Q: The target is the double-stranded RNA-binding (DRBM) domain of ribonuclease 3 from Dehalococcoides mccartyi: DYKSRLQELIQAQLQLTPRYRITNFSGPEHNRLFIAEVYAEDRVFAEGSGRSKKEAETNAAKVALQQFEN

The starting binder is a nanobody: EVQLVESGGGLVQPGGSLRLSCAASGVTEDFFVAGWFRQAPGKGREFVATHLSGRSSDRTNYADSVKGRFTISRDNAGNSVYLQMNSLRAEDTAVYYCLFVSTSRRRRGTIYQYWGQGTQVTVSS

This is the structural model for those sequences.
């Protein structure tokens, strides 16, 4: 689970806790696209999209992990 | 590009003090996290201290093993971070690494991590 992995990593390395928010959505009710941001201390780490709020958040966490796992 | 210069390590007797410094040079960024980690021989890298720059106030965090003995601080510009280490013990022997983390001003959702090369601290009689 990308959200759990991100939380473990940035708590261990930076003593931060990731938070998520939906910043946008569009499309008809049966085919919506959600955009989520993952952030900490008011700094955005990544964005992700998905067909649900949970998927968008998970994809945002995936992108953030890629930035921290260098 | 950012380059980090660490200094202040060395050999010291138990009970002594050292002050580590880490200065970022090159492109100036919003380093909202500055911190120190250490790695003892045969062990993984472990957290020592962080300084977090917030909108309303700054916060510091310390590993339990160093609380009351170590103090993290930064200069006003935020490009240097320091670790004052007092009451040093043999278990503090390690290579100490500084860390800076910034976000991009040009690309929302982009994080940059900058690690120092490490400075040796040895606490021995």
């Amino acid at each position: 689970d990308y959200k759990s992995r991100l939380q473990e990593l940035i708590q261990a390395q930076l003593q931060l806790t990731p938070r998520y928010r939906i910043t946008n959505f569009s499309g008809p009710e049966h085919n919506r696209l959600f955009i989520a941001e993952v952030y900490a201390e008011d700094r955005v780490f990544a964005e992700g999209s998905g067909r649900s709020k949970k998927e968008a958040e998970t994809n945002a966490a995936k992108v953030a992990l890629q930035q921290f796992e260098n | 590009e950012v380059q980090l210069v660490e200094s202040g390590g060395g050999l010291v007797q138990p009970g002594g003090s050292l002050r580590l410094s880490c200065a970022a040079s090159g492109v100036t960024e919003d380093f909202f996290v500055a911190g120190w980690f250490r790695q003892a021989p045969g062990k993984g890298r472990e957290f020592v201290a962080t300084h977090l720059s917030g909108r309303s106030s700054d916060r510091t965090n310390y590993a339990d093993s160093v609380k009351g003995r170590f103090t993290i601080s930064r200069d006003n510009a935020g490009n240097s971070v320091y670790l004052q280490m007092n009451s040093l013990r043999a278990e503090d022997t390690a290579v100490y690494y500084c860390l800076f983390v910034s976000t991009s001003r040009r690309r929302r959702g982009t994080i940059y991590q900058y690690w120092g090369q490490g400075t040796q601290v040895t606490v021995s009689s």

Numbering each chain sequentially, where do they meet?

A: The target offers helix residues Gln13, Leu14, Gln67 and Phe68, a strand carrying Arg43, Val44 and Phe45, and loop residues Gln15, Leu16, Glu41 and Asp42. The nanobody reaches them with all three CDR loops and some framework. Every structure and effect on binding here is a computed prediction, not a measurement. Each variant is compared with the template, the best design so far.

Q: What do R108M and G109S do together in CDR3?

A: Predicted affinity is lower. Binder Arg108 forms a salt bridge with target Glu37 and rests on Val44, despite the like charge of Arg21 nearby, while binder Gly109 hydrogen-bonds through its backbone to target Gln67. Methionine cannot keep the salt bridge, and serine adds a side chain where there was none. The variant has no reliable placement, and either edit could be responsible.

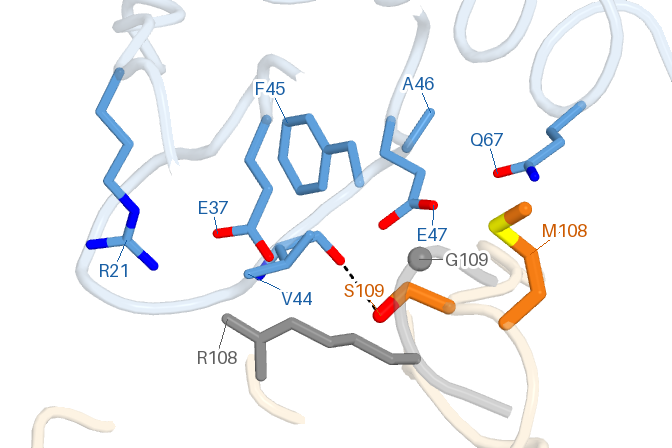
R108M and G109S near target Arg21, Glu37, Val44 and Gln67, with old side chains gray, new ones orange and target residues blue. Each close-up shows one of several predicted models, with close polar atoms joined by dashes; the description keeps to bonds found in a majority of the models.

Q: And V101G with R108E?

A: The pair is expected to reduce affinity sharply, and no convincing complex emerges. Glutamate at binder position 108 might suit target Arg21, but would face a like charge in Glu37. Glycine also removes binder Val101's faint contact with target Leu14 and may loosen CDR3.

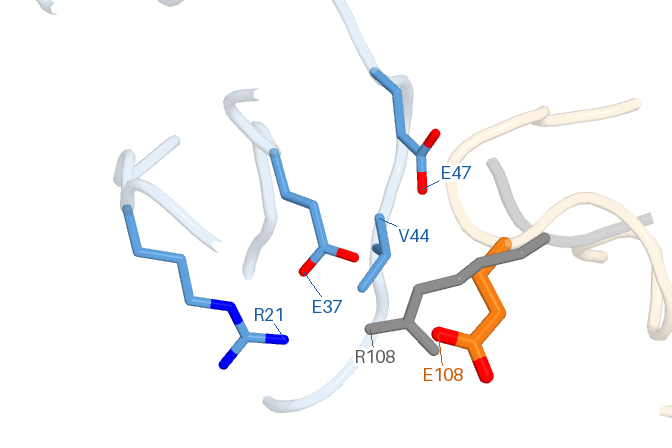
R108E beside target Arg21, Glu37 and Val44.

Q: How about D30Y in CDR1 with G109L?

A: They are predicted to be strongly deleterious. Tyrosine gives up binder Asp30's salt bridge with target Arg43, and leucine puts bulk where the binder's backbone approaches target Gln67. With the pose uncertain, these possible costs cannot be separated.

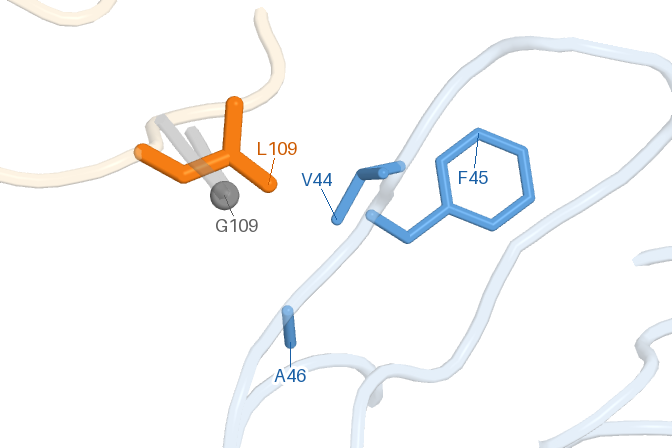
G109L next to target Val44, Phe45 and Ala46.

Q: What happens with F32Y alone?

A: It is predicted to diminish binding. Binder Phe32 lies against target Arg43 and Phe45, and with tyrosine the nanobody no longer docks confidently. The only addition is a hydroxyl, so the ring's tip may lack room or a polar partner.

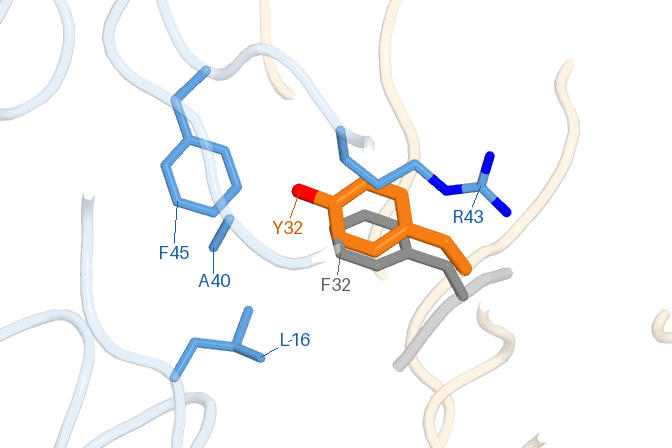
F32Y among target Leu16, Ala40, Arg43 and Phe45.

Q: What about I111V, in CDR3?

A: Predicted affinity is higher, and this becomes the template. Like isoleucine, binder Val111 sits against target Phe45, Gln67 and Phe68 and makes a backbone hydrogen bond to Gln67. Nearby, binder Thr103 gains a hydrogen bond to target Arg43 and contact with Phe45. Shedding one carbon may let the loop settle more comfortably while staying hydrophobic.

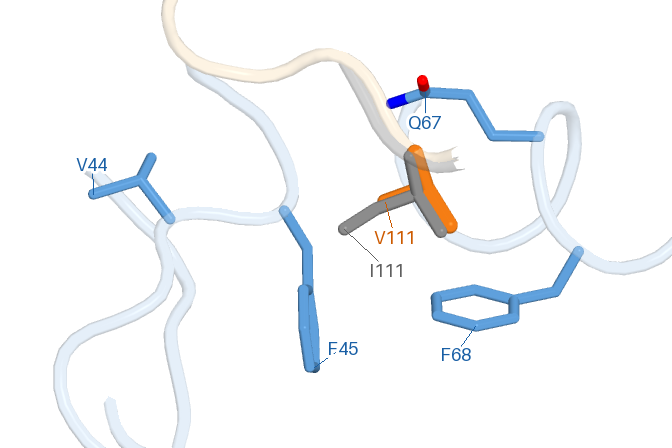
I111V against target Phe45, Gln67 and Phe68.

Q: In CDR2, how do L52Y and R55P fare?

A: They are expected to reduce affinity. Binder Tyr52 keeps leucine's contacts with target Leu16 and Glu41 and adds a hydrogen bond to Asp42. Pro55 still touches target Asp42 but lacks arginine's salt bridge. Although binder Ser53 gains a backbone bond to target Arg43, Thr103 loses its new contacts and Gly109 its bond to target Gln67. The CDR2 edits seem to disturb CDR3 as well.

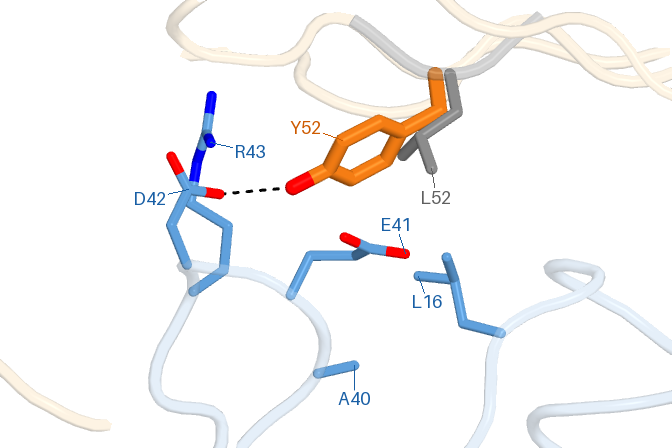
L52Y near target Leu16, Glu41 and Asp42.

Q: What comes of V111L with Q113S?

A: Predicted affinity is much lower, with no dependable pose. Leucine is larger than valine and branches farther from the backbone, so it may fit poorly against target Phe45 and Phe68. Serine may be too short to replace binder Gln113's hydrogen bond to the backbone of target Phe68.

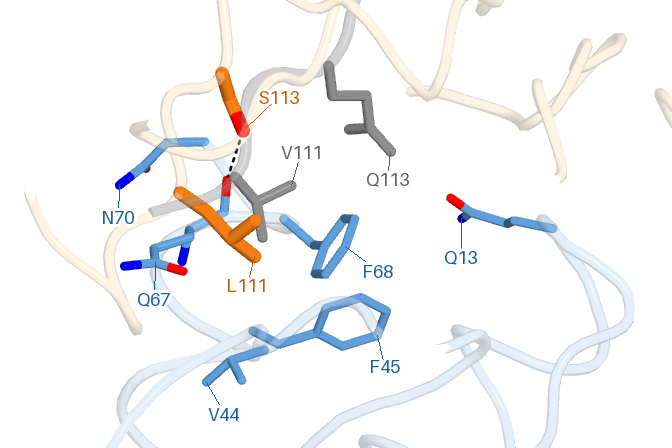
V111L and Q113S near target Phe45, Gln67 and Phe68.

Q: And R55K with T103S?

A: Both are conservative, yet together they are predicted to be highly deleterious. Binder Lys55 only grazes target Asp42, where arginine made a salt bridge. Ser103 still touches target Arg43 but loses threonine's hydrogen bond to it and the contact with Phe45. Elsewhere, binder Val33 leaves target Leu14 and Gln113 loses its bond to Phe68, while binder Ser53 and Leu99 pick up contacts. Keeping a charge or a hydroxyl apparently does not guarantee the same geometry.

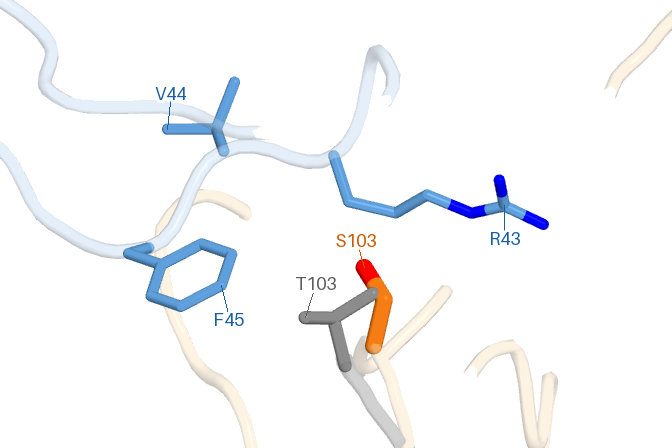
T103S beside target Arg43, Val44 and Phe45.

Q: What is the effect of L99V and R108P?

A: They are predicted to diminish binding greatly, leaving the placement unresolved. Binder Leu99 only brushes target Gln13, so little direct contact is at stake there. Proline removes the salt bridge with target Glu37 and restricts the CDR3 backbone, a plausible cause, though L99V may contribute.

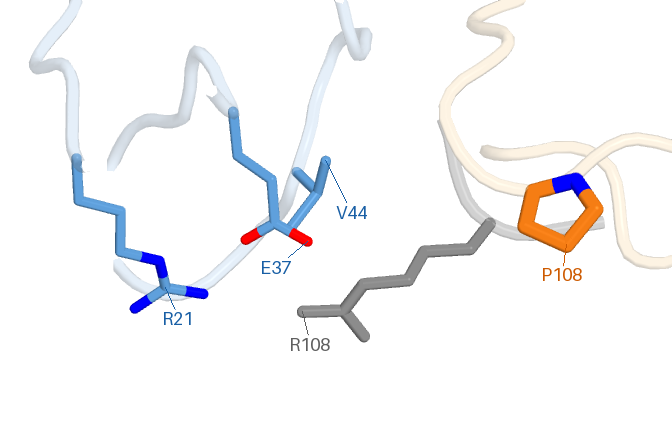
R108P near target Arg21, Glu37 and Val44.

Q: What does G109S do by itself?

A: It is expected to reduce affinity severely, and the complex cannot be placed with confidence. Binder Gly109's bond to target Gln67 uses backbone atoms, which serine also has. Glycine therefore probably supplies a backbone shape or close approach that a side chain hinders, which fits the earlier serine and leucine variants too.

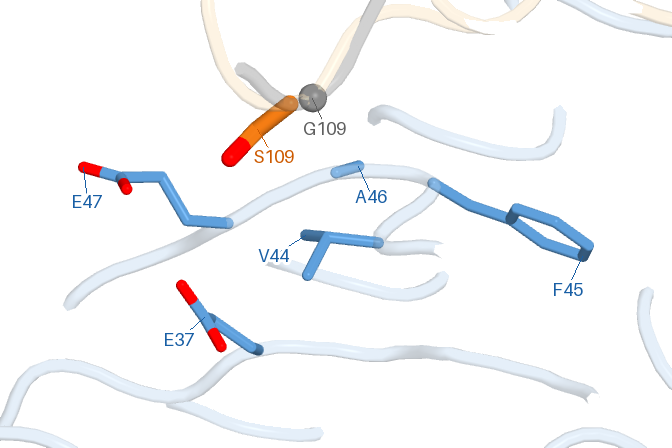
G109S by target Val44, Phe45 and Ala46.

Q: And V111Q?

A: Predicted affinity is far lower. No trustworthy pose remains to inspect, but glutamine would put a longer, polar side chain against target Phe45 and Phe68, whose rings presumably favor a nonpolar neighbor.

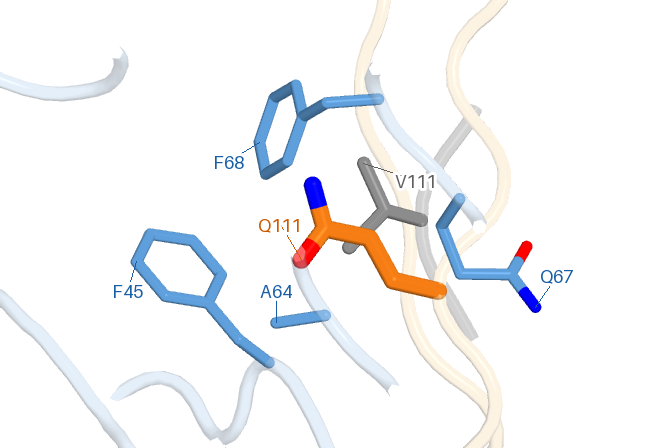
V111Q among target Phe45, Ala64, Gln67 and Phe68.

Q: How does F32L with V111M turn out?

A: The combination is predicted to be very deleterious, and the docking becomes uncertain. Both binder residues stay hydrophobic, but one trades a flat ring for a branched chain and the other becomes long and flexible. Both originally touch target Phe45, so shape may matter there, though neither edit is isolated.

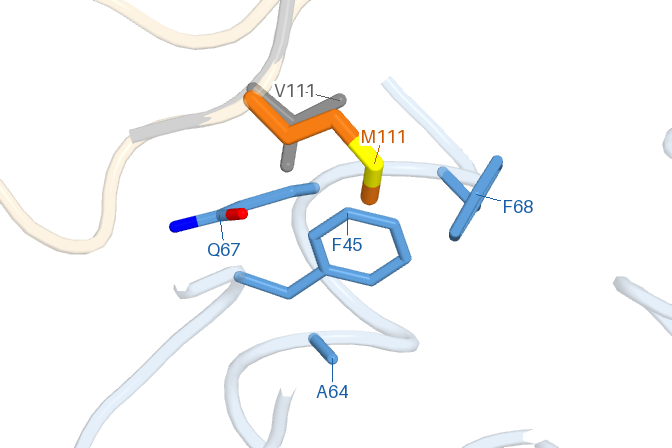
V111M near target Phe45, Gln67 and Phe68.

Q: What about L52S and S53T in CDR2?

A: They are predicted to boost binding, and both join the template. Where leucine leaned on target Leu16 and Glu41, binder Ser52 hydrogen-bonds to Glu41. Position 53 had no consistent contact in the previous template, but threonine bonds to target Arg43 through both backbone and side chain. Binder Thr103 loses its bond to that arginine and its contact with Phe45. Small hydroxyl residues seem to suit this charged patch, though the credit belongs to the pair.

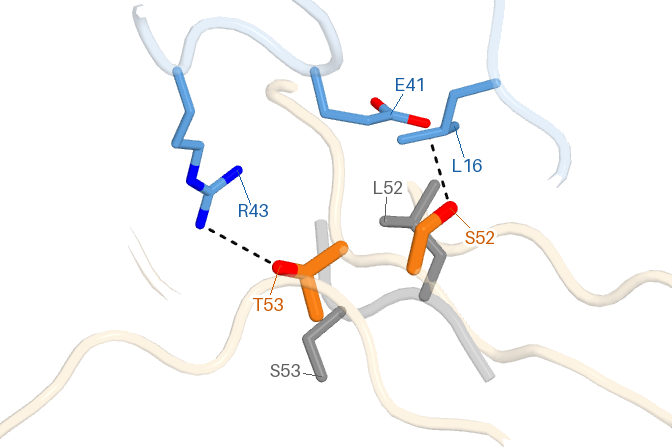
L52S and S53T with target Leu16, Glu41 and Arg43.

Q: What does V101N do?

A: It is expected to reduce affinity substantially, with no clear binding pose. In this template, binder Val101 rests on target Leu14. A polar amide probably suits that hydrophobic spot poorly, or unsettles CDR3 itself.

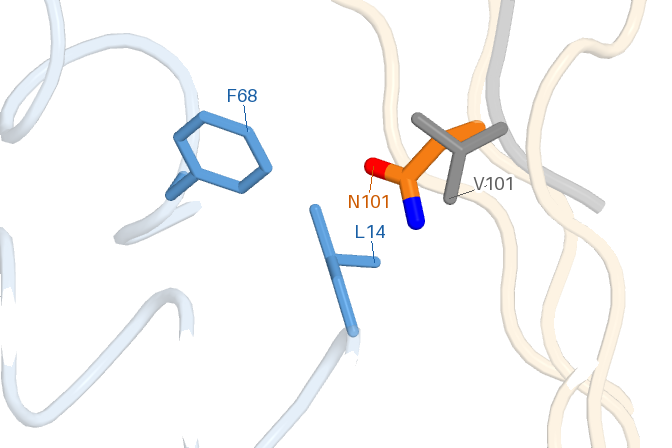
V101N near target Leu14 and Phe68.

Q: And V33I in CDR1 with R55T?

A: Predicted affinity drops a long way. Binder Ile33 keeps valine's contact with target Leu14 and also reaches Leu16, while binder Val101 loses touch with Leu14. Thr55 contacts and hydrogen-bonds to target Asp42, but the salt bridge is gone. Losing arginine may matter, as in the proline and lysine variants, though the contacts do not readily explain so large a drop.

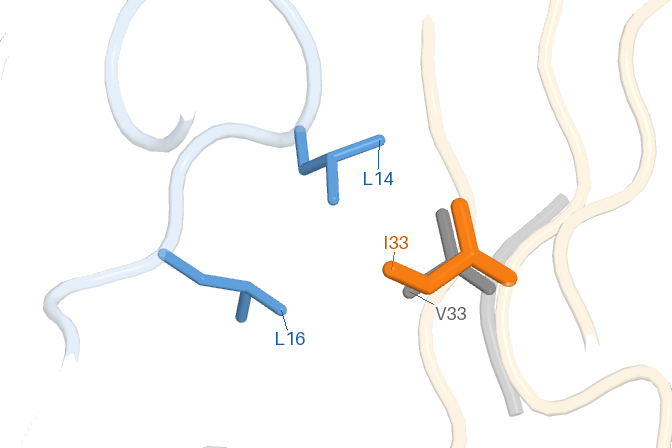
V33I beside target Leu14 and Leu16.

Q: What happens with T103V and V111I?

A: The pair is predicted to diminish binding markedly, and no pose is well supported. Valine resembles binder Thr103, which lies against target Arg43, but lacks its hydroxyl. Isoleucine undoes the earlier favorable edit beside target Phe45 and Phe68. The starting design docks with Ile111, which casts suspicion on T103V or the combination.

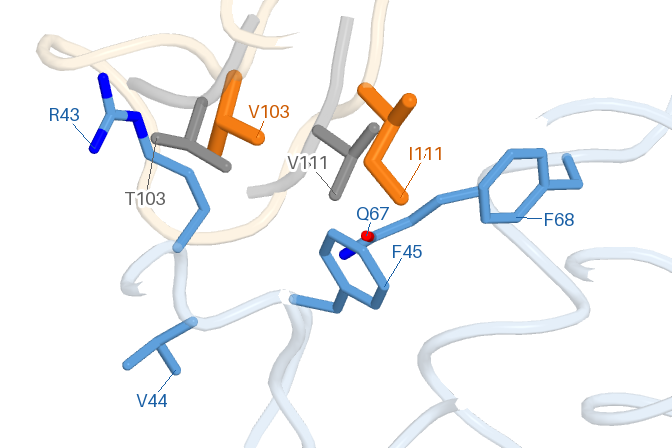
T103V and V111I near target Arg43, Phe45, Gln67 and Phe68.

Q: And V111N?

A: Predicted affinity is much lower, again without a credible placement. Asparagine is closer to valine in size than glutamine is, so length alone seems an unlikely explanation. Target Phe45 and Phe68 appear to need a nonpolar partner here.

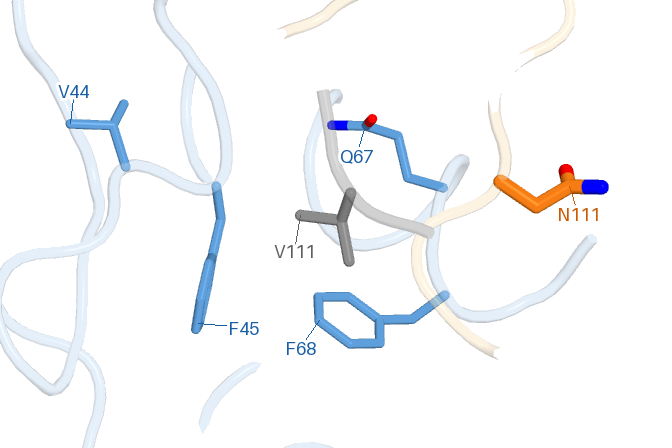
V111N laid onto the earlier design's pose, near target Phe45, Gln67 and Phe68.

Q: How do V33F and S57G fare?

A: They are expected to enhance affinity, and both are kept. Binder Phe33 touches target Leu14, as valine did, while Val101 loses that contact. Position 57 has no lasting target contact before or after. Elsewhere, binder Arg55 gains a backbone bond to target Asp42, binder Arg59 meets target Leu16, and binder Leu99 settles on target Gln13. The larger ring or a more flexible CDR2 might reseat the nanobody, but their shares are unknown.

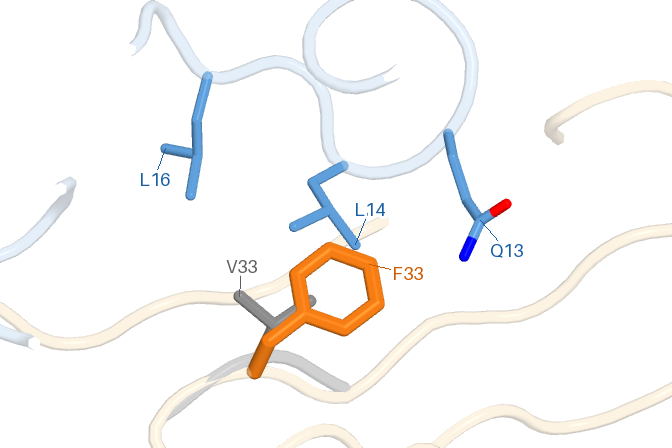
V33F near target Gln13, Leu14 and Leu16.

Q: Which design is best overall?

A: The one carrying V33F, L52S, S53T, S57G and I111V: EVQLVESGGGLVQPGGSLRLSCAASGVTEDFFFAGWFRQAPGKGREFVATHSTGRSGDRTNYADSVKGRFTISRDNAGNSVYLQMNSLRAEDTAVYYCLFVSTSRRRRGTVYQYWGQGTQVTVSS

Its predicted affinity is far higher than the starting design's, and its modelled interface is moderately confident.

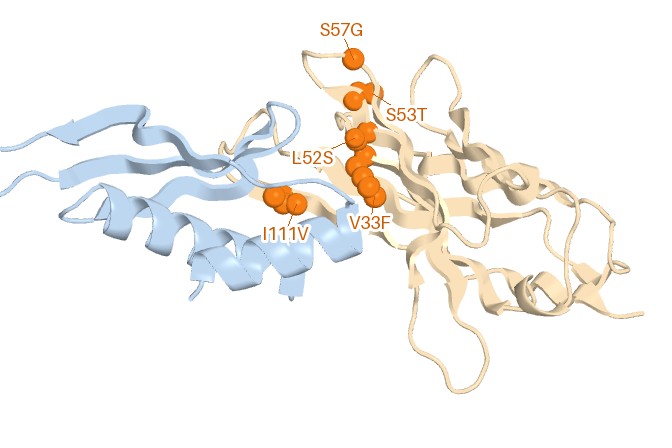
The final complex, target pale blue and binder pale orange, with side chains that differ from the start as orange spheres.

Q: What does this target want from a binder?

A: Around target Phe45, Gln67 and Phe68, the predictions favor compact, nonpolar Val111 and Gly109, both bonding to Gln67 through the backbone, along with binder Phe32's unmodified ring. Target Leu14 appears to suit hydrophobic company, such as binder Phe33.

The charged patch favors polar partners: binder Ser52 for target Glu41, and binder Asp30 and Thr53 for target Arg43. Binder Arg55 by target Asp42, Arg108 by target Glu37, Thr103 by target Arg43 and Gln113 by target Phe68 look worth keeping, although each is only replaced alongside another edit.

The predictions most clearly disfavor a side chain at binder position 109, tyrosine at 32, and polar amides at 101 or 111. Longer hydrophobic residues at 111 also look risky.